# Shaping a minibinder against a DUF4287 protein

Our target is a DUF4287 domain-containing protein from Alphaproteobacteria: MFAPPCDRIGNYAENRFDHGMTDAPIKGPASYFPSIEKKYGRPIADWQGIVRAHYPAKHMELVAILKSEHGLGHGHANAIVAHALAEDKV

We start from this 92-residue minibinder: SNNNKKNRPKYKLNVRVTEITKDKKGYLIIKVEGISEGEEDDGERITVPFTEEITTDKKTLSEKEITKHIKDYFDKKADEAGINYDTTVTFA

This is the structural model for those sequences.
């Protein structure tokens, strides 16, 4: 019996690379919401409504929509989308 | 002057491959956890975690090919969003 080459993924079995992935030092996206509301003059709920109206579009596409339609900065749009997706478990 | 930042904002992506599965036809699906870090035009530093599921049309790929596919994927997404990504890929 011969083992398949170790450097190919998909030839033998599905792979998991999942050691130590927990506990990354990640600020929650909601921490940016006060500055977002101040900068754009709208409550976060308005932005989240726009995000939800574009489901099933995925994360990066939703970010692009907020940027192109409403002129949000990339990081701010990203924070809004990340929070909405996590809240909706999509 | 300050024109060295002309054109597009730059964001750093740290992307970790967490799982590789196959779709119904045997094509690889790459699951990643990522952190996007960059500076807004008002100087606020933004760090946002995300997850992404990246499809392929390949049934096998080496780690180098997966890395290139992920970088190409995010480069395409950056272009669509009018920014630049500096993407680092690791395998957890």
């Amino acid at each position: 019996m011969f083992a398949p080459p170790c450097d190919r993924i998909g030839n033998y079995a599905e792979n998991r690379f999942d050691h130590g992935m927990t506990d990354a030092p990640i600020k929650g996206p909601a921490s940016y919401f006060p500055s977002i509301e101040k900068k754009y003059g709208r409550p976060i709920a308005d932005w989240q409504g726009i995000v939800r109206a574009h489901y099933p579009a995925k994360h990066m596409e939703l970010v692009a929509i907020l940027k192109s339609e409403h002129g949000l900065g990339h990081g701010h749009a990203n924070a809004i989308v990340a929070h909405a997706l996590a809240e909706d478990k999509v | 002057s300050n024109n060295n930042k002309k054109n597009r904002p730059k964001y750093k992506l740290n992307v970790r491959v967490t799982e590789i599965t196959k779709d119904k036809k045997g094509y690889l699906i790459i699951k990643v956890e990522g952190i996007s870090e960059g500076e807004e035009d008002d100087g606020e530093r933004i760090t946002v975690p995300f997850t992404e599921e990246i499809t392929t049309d390949k049934k096998t790929l080496s780690e180098k090919e997966i890395t290139k596919h992920i970088k190409d994927y995010f480069d395409k997404k950056a272009d669509e969003a009018g920014i630049n990504y500096d993407t680092t890929v690791t395998f957890a």

Consider the site. The binder's strands lie against target Tyr32, Ser35 and the stretch from Gly73 to Ala79, while its second helix meets target Met60 and Lys67. Other contacts reach the target's N-terminal region.

Every structure and every effect on binding here is computed, not measured. Each trial edits the incumbent, our best design so far.

## Trial 1: D42E, I46T, K59Y, I83T

When these edits are modeled, the complex is essentially unaffected. Binder position 42 loses its salt bridge to target Lys39, and the threonines at 46 and 83 give up packing against target His76 and His74, respectively. Binder Tyr59 stays peripheral. New contacts elsewhere, including with target Met60, may compensate. We keep the starting design.

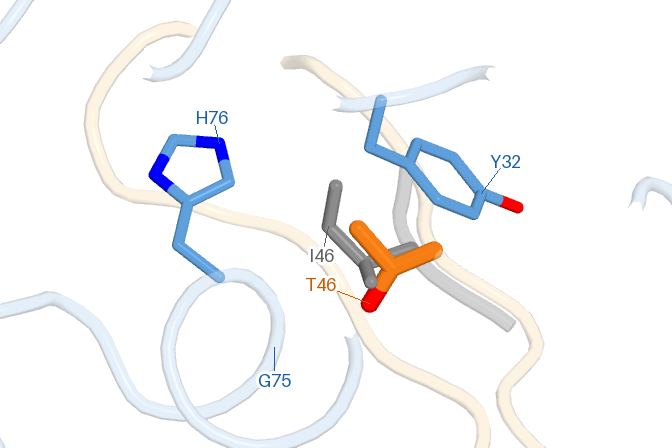
I46T beside target Tyr32, Gly75 and His76, with the old side chain gray, the new one orange and target residues blue. Here and below, any dashes link polar atoms that lie close in one sampled model; the description keeps to bonds found in a majority of the models.

## Trial 2: D42E, E44L

With this pair, the binder is predicted to hold the target far less firmly, so we discard it. The salt bridge from binder position 42 goes again, and leucine cannot replace binder Glu44's hydrogen bonds to target Ser35 and His76. Since D42E is tolerated in trial 1, suspicion falls on E44L, though it is not isolated.

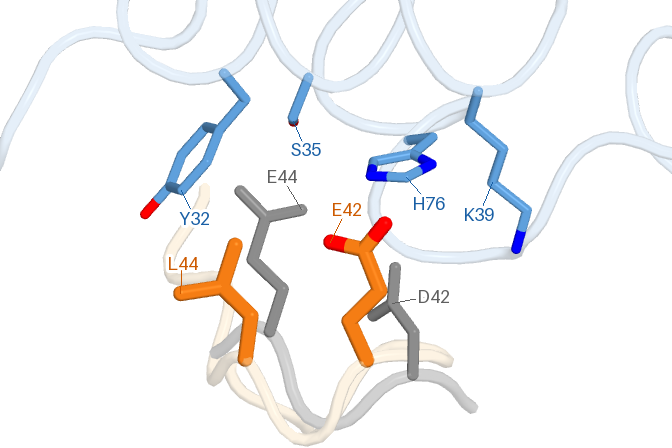
E44L and D42E with target Tyr32, Ser35, Lys39 and His76.

## Trial 3: A92Q

As a variant of the incumbent, A92Q is predicted to bind about equally well and is not kept. The binder's last residue loses its backbone hydrogen bond to target His19 and only grazes Asp18, suggesting that this bond is dispensable.

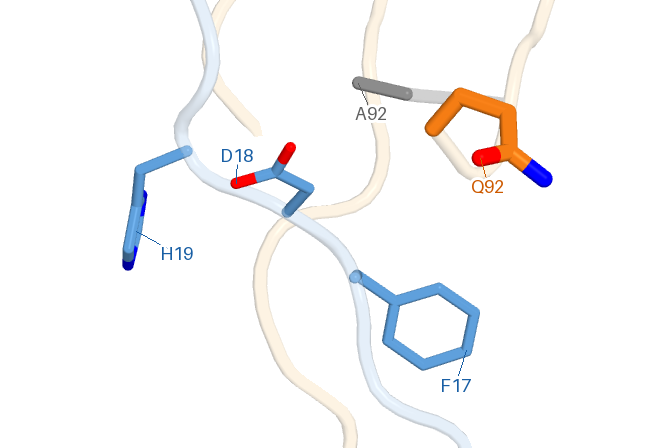
A92Q near target Phe17, Asp18 and His19.

## Trial 4: R45K, L61Y

If we introduce these two, the computed verdict is little change, and the incumbent stays. Binder position 45 remains positive and just brushes target Tyr32. The pose shifts, and binder loop position 61 loses its backbone hydrogen bond to target Ile9, apparently at little cost.

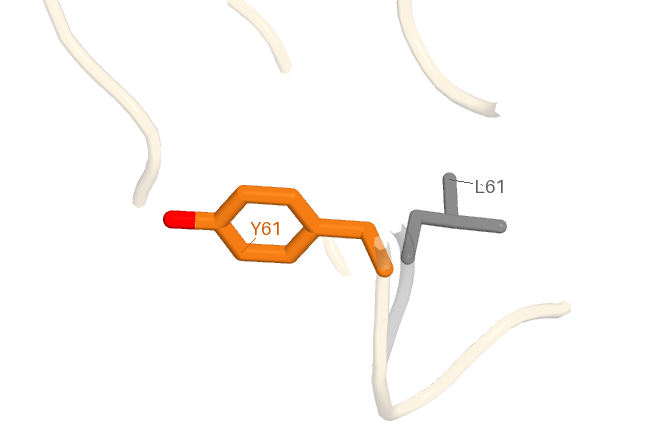
L61Y, with the old binder laid onto the new pose and no target residue close enough to draw.

## Trial 5: E40Y

When E40Y is modeled, the complex is greatly destabilized, so we reject it. Binder Glu40, on strand 2, nestles against target Gly73, Gly75 and His76, hydrogen bonding to His76 and the Gly75 backbone. A carboxylate suits the exposed amides at the start of a helix, and a bulky, neutral ring probably cannot substitute. The variant has no reliable pose to confirm this.

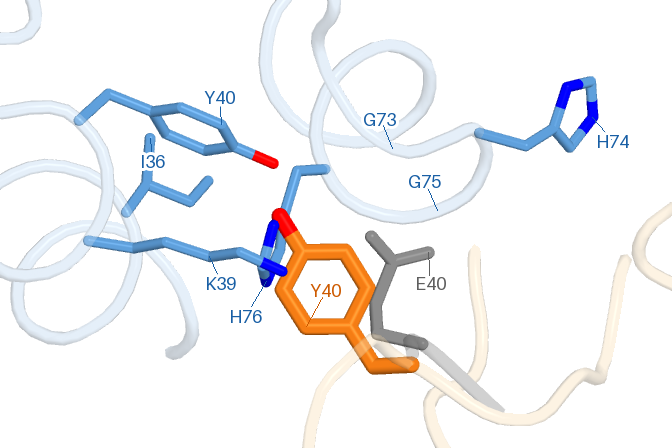
E40Y laid onto the earlier pose, near target Lys39 and Gly73 through His76.

## Trial 6: Y11W, R45E

With these edits, the binder is predicted to hold the target more firmly. On strand 1, binder Trp11 still rests on target His74 and Gly75, without tyrosine's hydrogen bond. Binder Glu45 remains marginal, while Glu40 now bonds to target His76 through its backbone. The broader ring may pack better, but we cannot separate the edits. Both enter the incumbent.

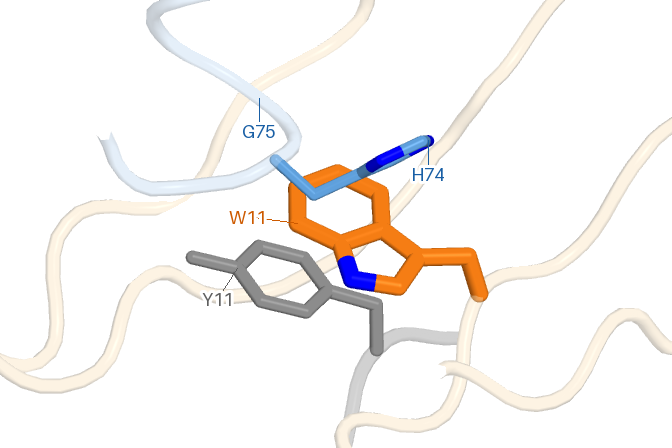
Y11W against target His74 and Gly75.

## Trial 7: I20T

The I20T variant is expected to be about as effective a binder, and we leave it. Binder Ile20 initially touches target Ile9 and Phe17, but in this incumbent it has no lasting contact, and threonine adds none.

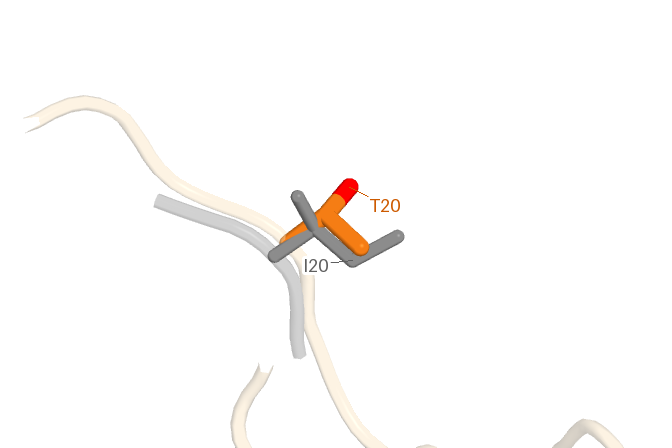
I20T, with no target residue close enough to draw.

## Trial 8: E53D

If E53D is introduced, predicted binding hardly changes, and the incumbent stands. The pose moves, but neither acid at this strand 3 position steadily engages the target.

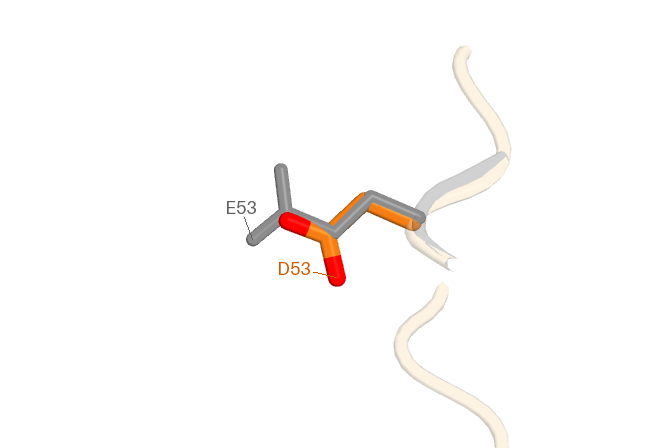
E53D, with the old binder laid onto the new pose and no target residue in drawing range.

## Trial 9: E33V, E40G, E45L, V48A

Modeled together, these edits severely destabilize the complex, and we drop them. They remove binder Glu40's carboxylate, shorten Val48 where it meets target Asn78 and Ala79, and replace Glu33, which touches target Phe17, and the marginal Glu45. Losing Glu40 is a plausible cause, but no dependable pose emerges and no edit is isolated.

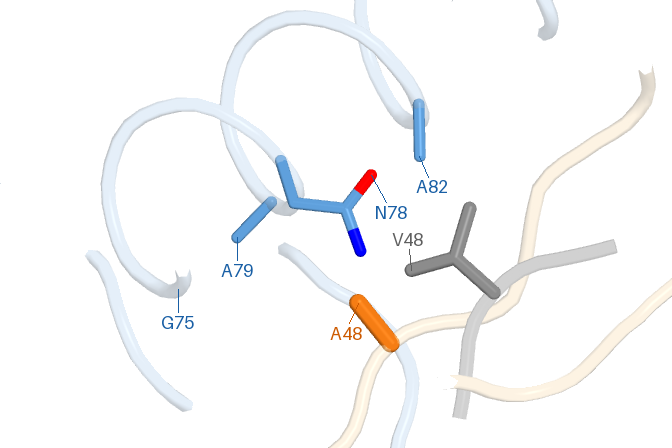
V48A with target Gly75, Asn78, Ala79 and Ala82.

## Trial 10: P49F

With P49F, the binder is predicted to grip more firmly, giving us a new incumbent. Binder Pro49 lies against target Tyr12 and Ile26, whereas phenylalanine only skims Met21 and Ala82, so its own contacts do not explain the gain. Perhaps removing proline relaxes strand 3, where binder Thr47 now reaches target Ile26.

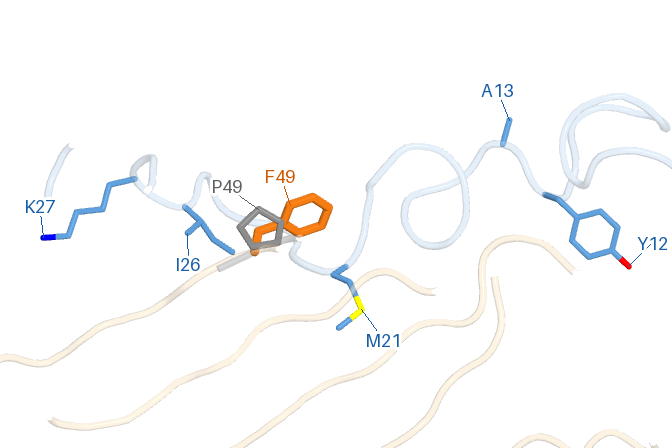
P49F among target Tyr12, Ala13, Met21, Ile26 and Lys27.

## Trial 11: I35H, V48A, K77N, A92D

This variant is predicted to be a much weaker binder and is set aside. Binder position 35 lets go of target Met21 and Ile26, and position 48 loses target Ala79. Binder position 77 keeps target Met60 but loses its salt bridge to Glu61, while position 92 stays unengaged. Lost hydrophobic packing is a likely contributor, though the charges could matter too.

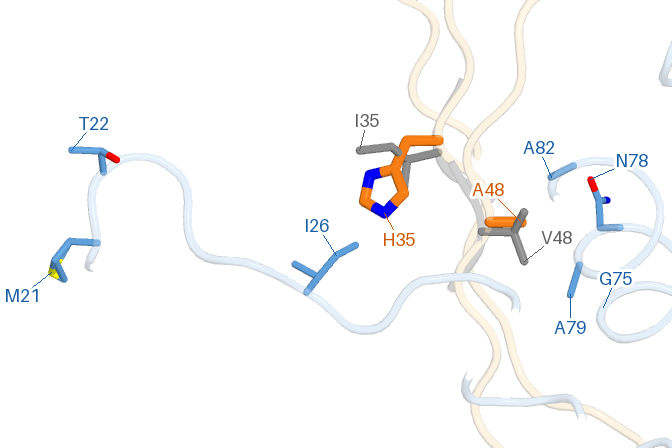
V48A and I35H with target residues including Met21, Ile26, Asn78 and Ala79.

## Trial 12: E63K

If we introduce E63K, the computed verdict is no real change, so we keep the incumbent. This charge reversal on binder helix 2 has no steady target partner before or after, although the pose shifts and binder Thr47 leaves target Ile26.

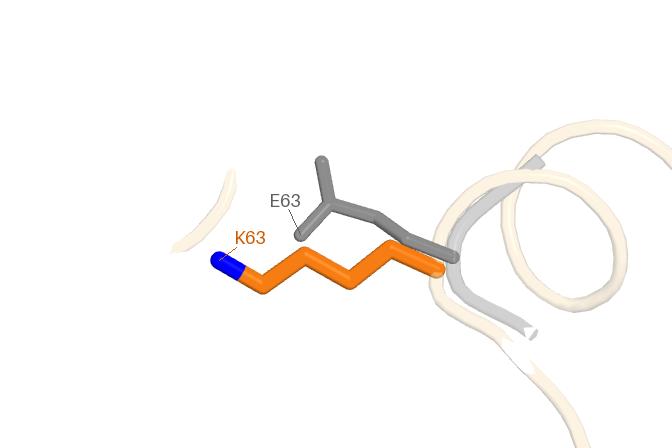
E63K, with no target residue near enough to show.

## Trial 13: E40Y, F74G

When this pair is modeled, the complex is strongly destabilized, and neither edit is kept. No trustworthy pose remains. Binder Glu40's bonds to the target backbone are again at stake, and glycine removes the binder ring resting on target Met60. E40Y is already damaging alone, so we cannot judge F74G.

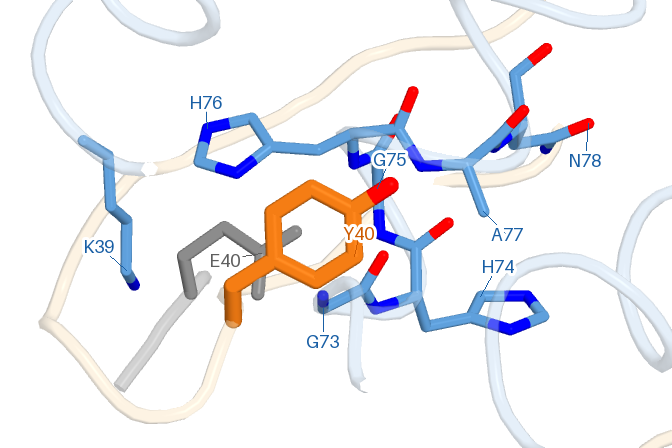
E40Y laid onto the earlier pose, near target Lys39 and Gly73 through Asn78.

## Trial 14: A92Q

With A92Q, the binder is expected to hold about as firmly, and we retain alanine. Binder Ala92 now has no stable contact, and glutamine merely grazes target Arg16. Again, this terminus seems to contribute little.

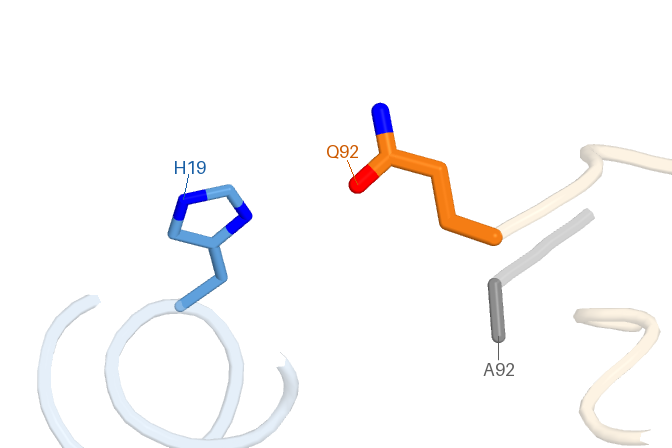
A92Q near target His19.

## Trial 15: I20T, I46F, L61M, A81M

This variant is predicted to be a stronger binder, and all four edits carry forward. Binder Phe46 keeps isoleucine's contacts with target Tyr32, Gly75 and His76 and adds Ala79. On helix 2, binder Met81 retains its backbone hydrogen bond to target Lys67 and now packs against Val63, Ala64, Lys67 and His74. The salt bridges to target Lys39 disappear, as does binder Glu44's bond to target His76.

Binder Thr20 and Met61 make no steady contact, so fuller packing at 46 or 81 is the likeliest explanation, though neither is isolated.

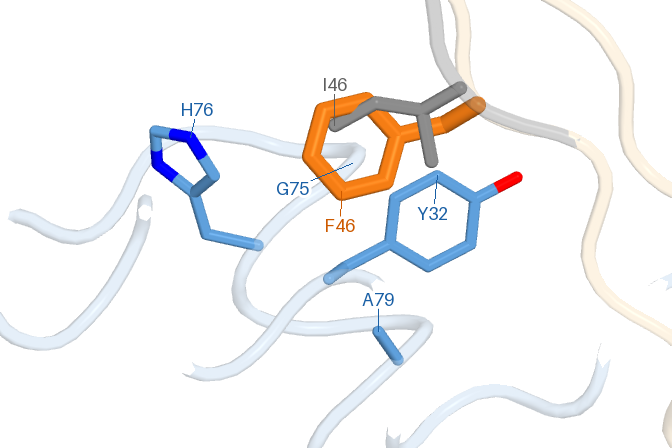
I46F against target Tyr32, Gly75, His76 and Ala79.

## Trial 16: F46L, F49L

If both leucines are introduced, predicted binding is about the same, and the incumbent stays. Binder position 46 loses target Ala79, and position 49 gives up its current packing against target His19 and Met21. Salt bridges to target Lys39 return and may compensate. Neither ring appears essential.

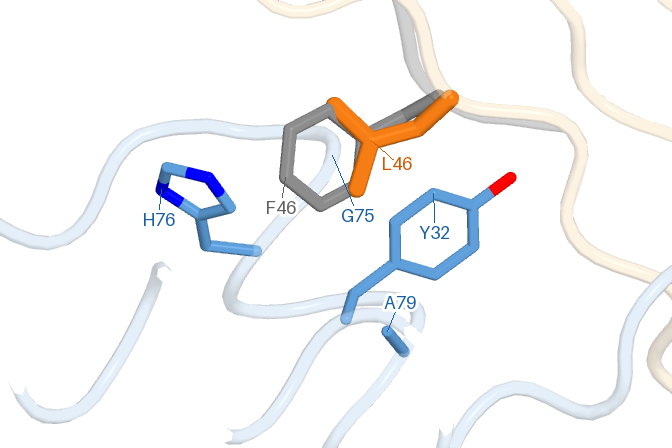
F46L against target Tyr32, Gly75, His76 and Ala79.

## What this target wants

The best design carries Y11W, I20T, R45E, I46F, P49F, L61M and A81M, and is predicted to bind far better than the start: SNNNKKNRPKWKLNVRVTETTKDKKGYLIIKVEGISEGEEDDGEEFTVFFTEEITTDKKTMSEKEITKHIKDYFDKKADEMGINYDTTVTFA

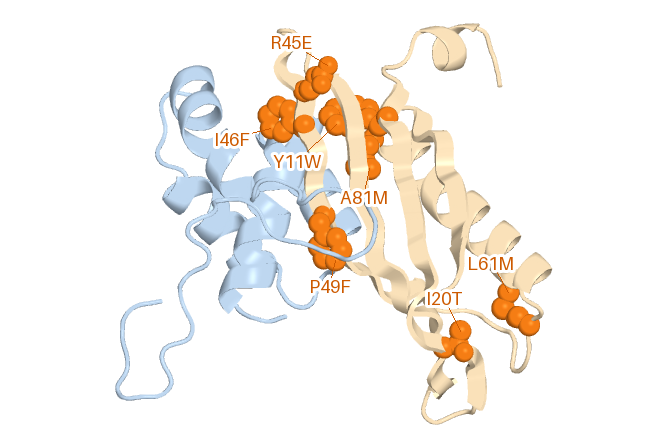
The final complex, with the target pale blue, the binder pale orange and side chains that differ from the start as orange spheres.

Above all, the predictions favor glutamate at binder position 40, hydrogen bonding to the backbone of target His74, Gly75 and His76. Less directly, they support binder Glu44 as a polar partner for target Ser35.

Around these, they favor hydrophobic packing: binder Trp11 on target His74 and Gly75, Ile35 on target Met21 and Ile26, Phe46 on target Tyr32, Val48 on target Asn78 and Ala79, and Met81 on target Val63 and Ala64. That evidence comes from combined edits. Phenylalanine beats proline at binder position 49, and leucines at 46 and 49 together serve about as well as the rings. Binder Phe50, Phe74, Lys77 and Tyr85 surround target Met60, though none is tested alone.

The predictions argue against replacing binder Glu40, and more tentatively against leucine at 44 or thinning the packing at 35 and 48. They show little reward for the edits tried at binder positions 20, 53, 63 and 92.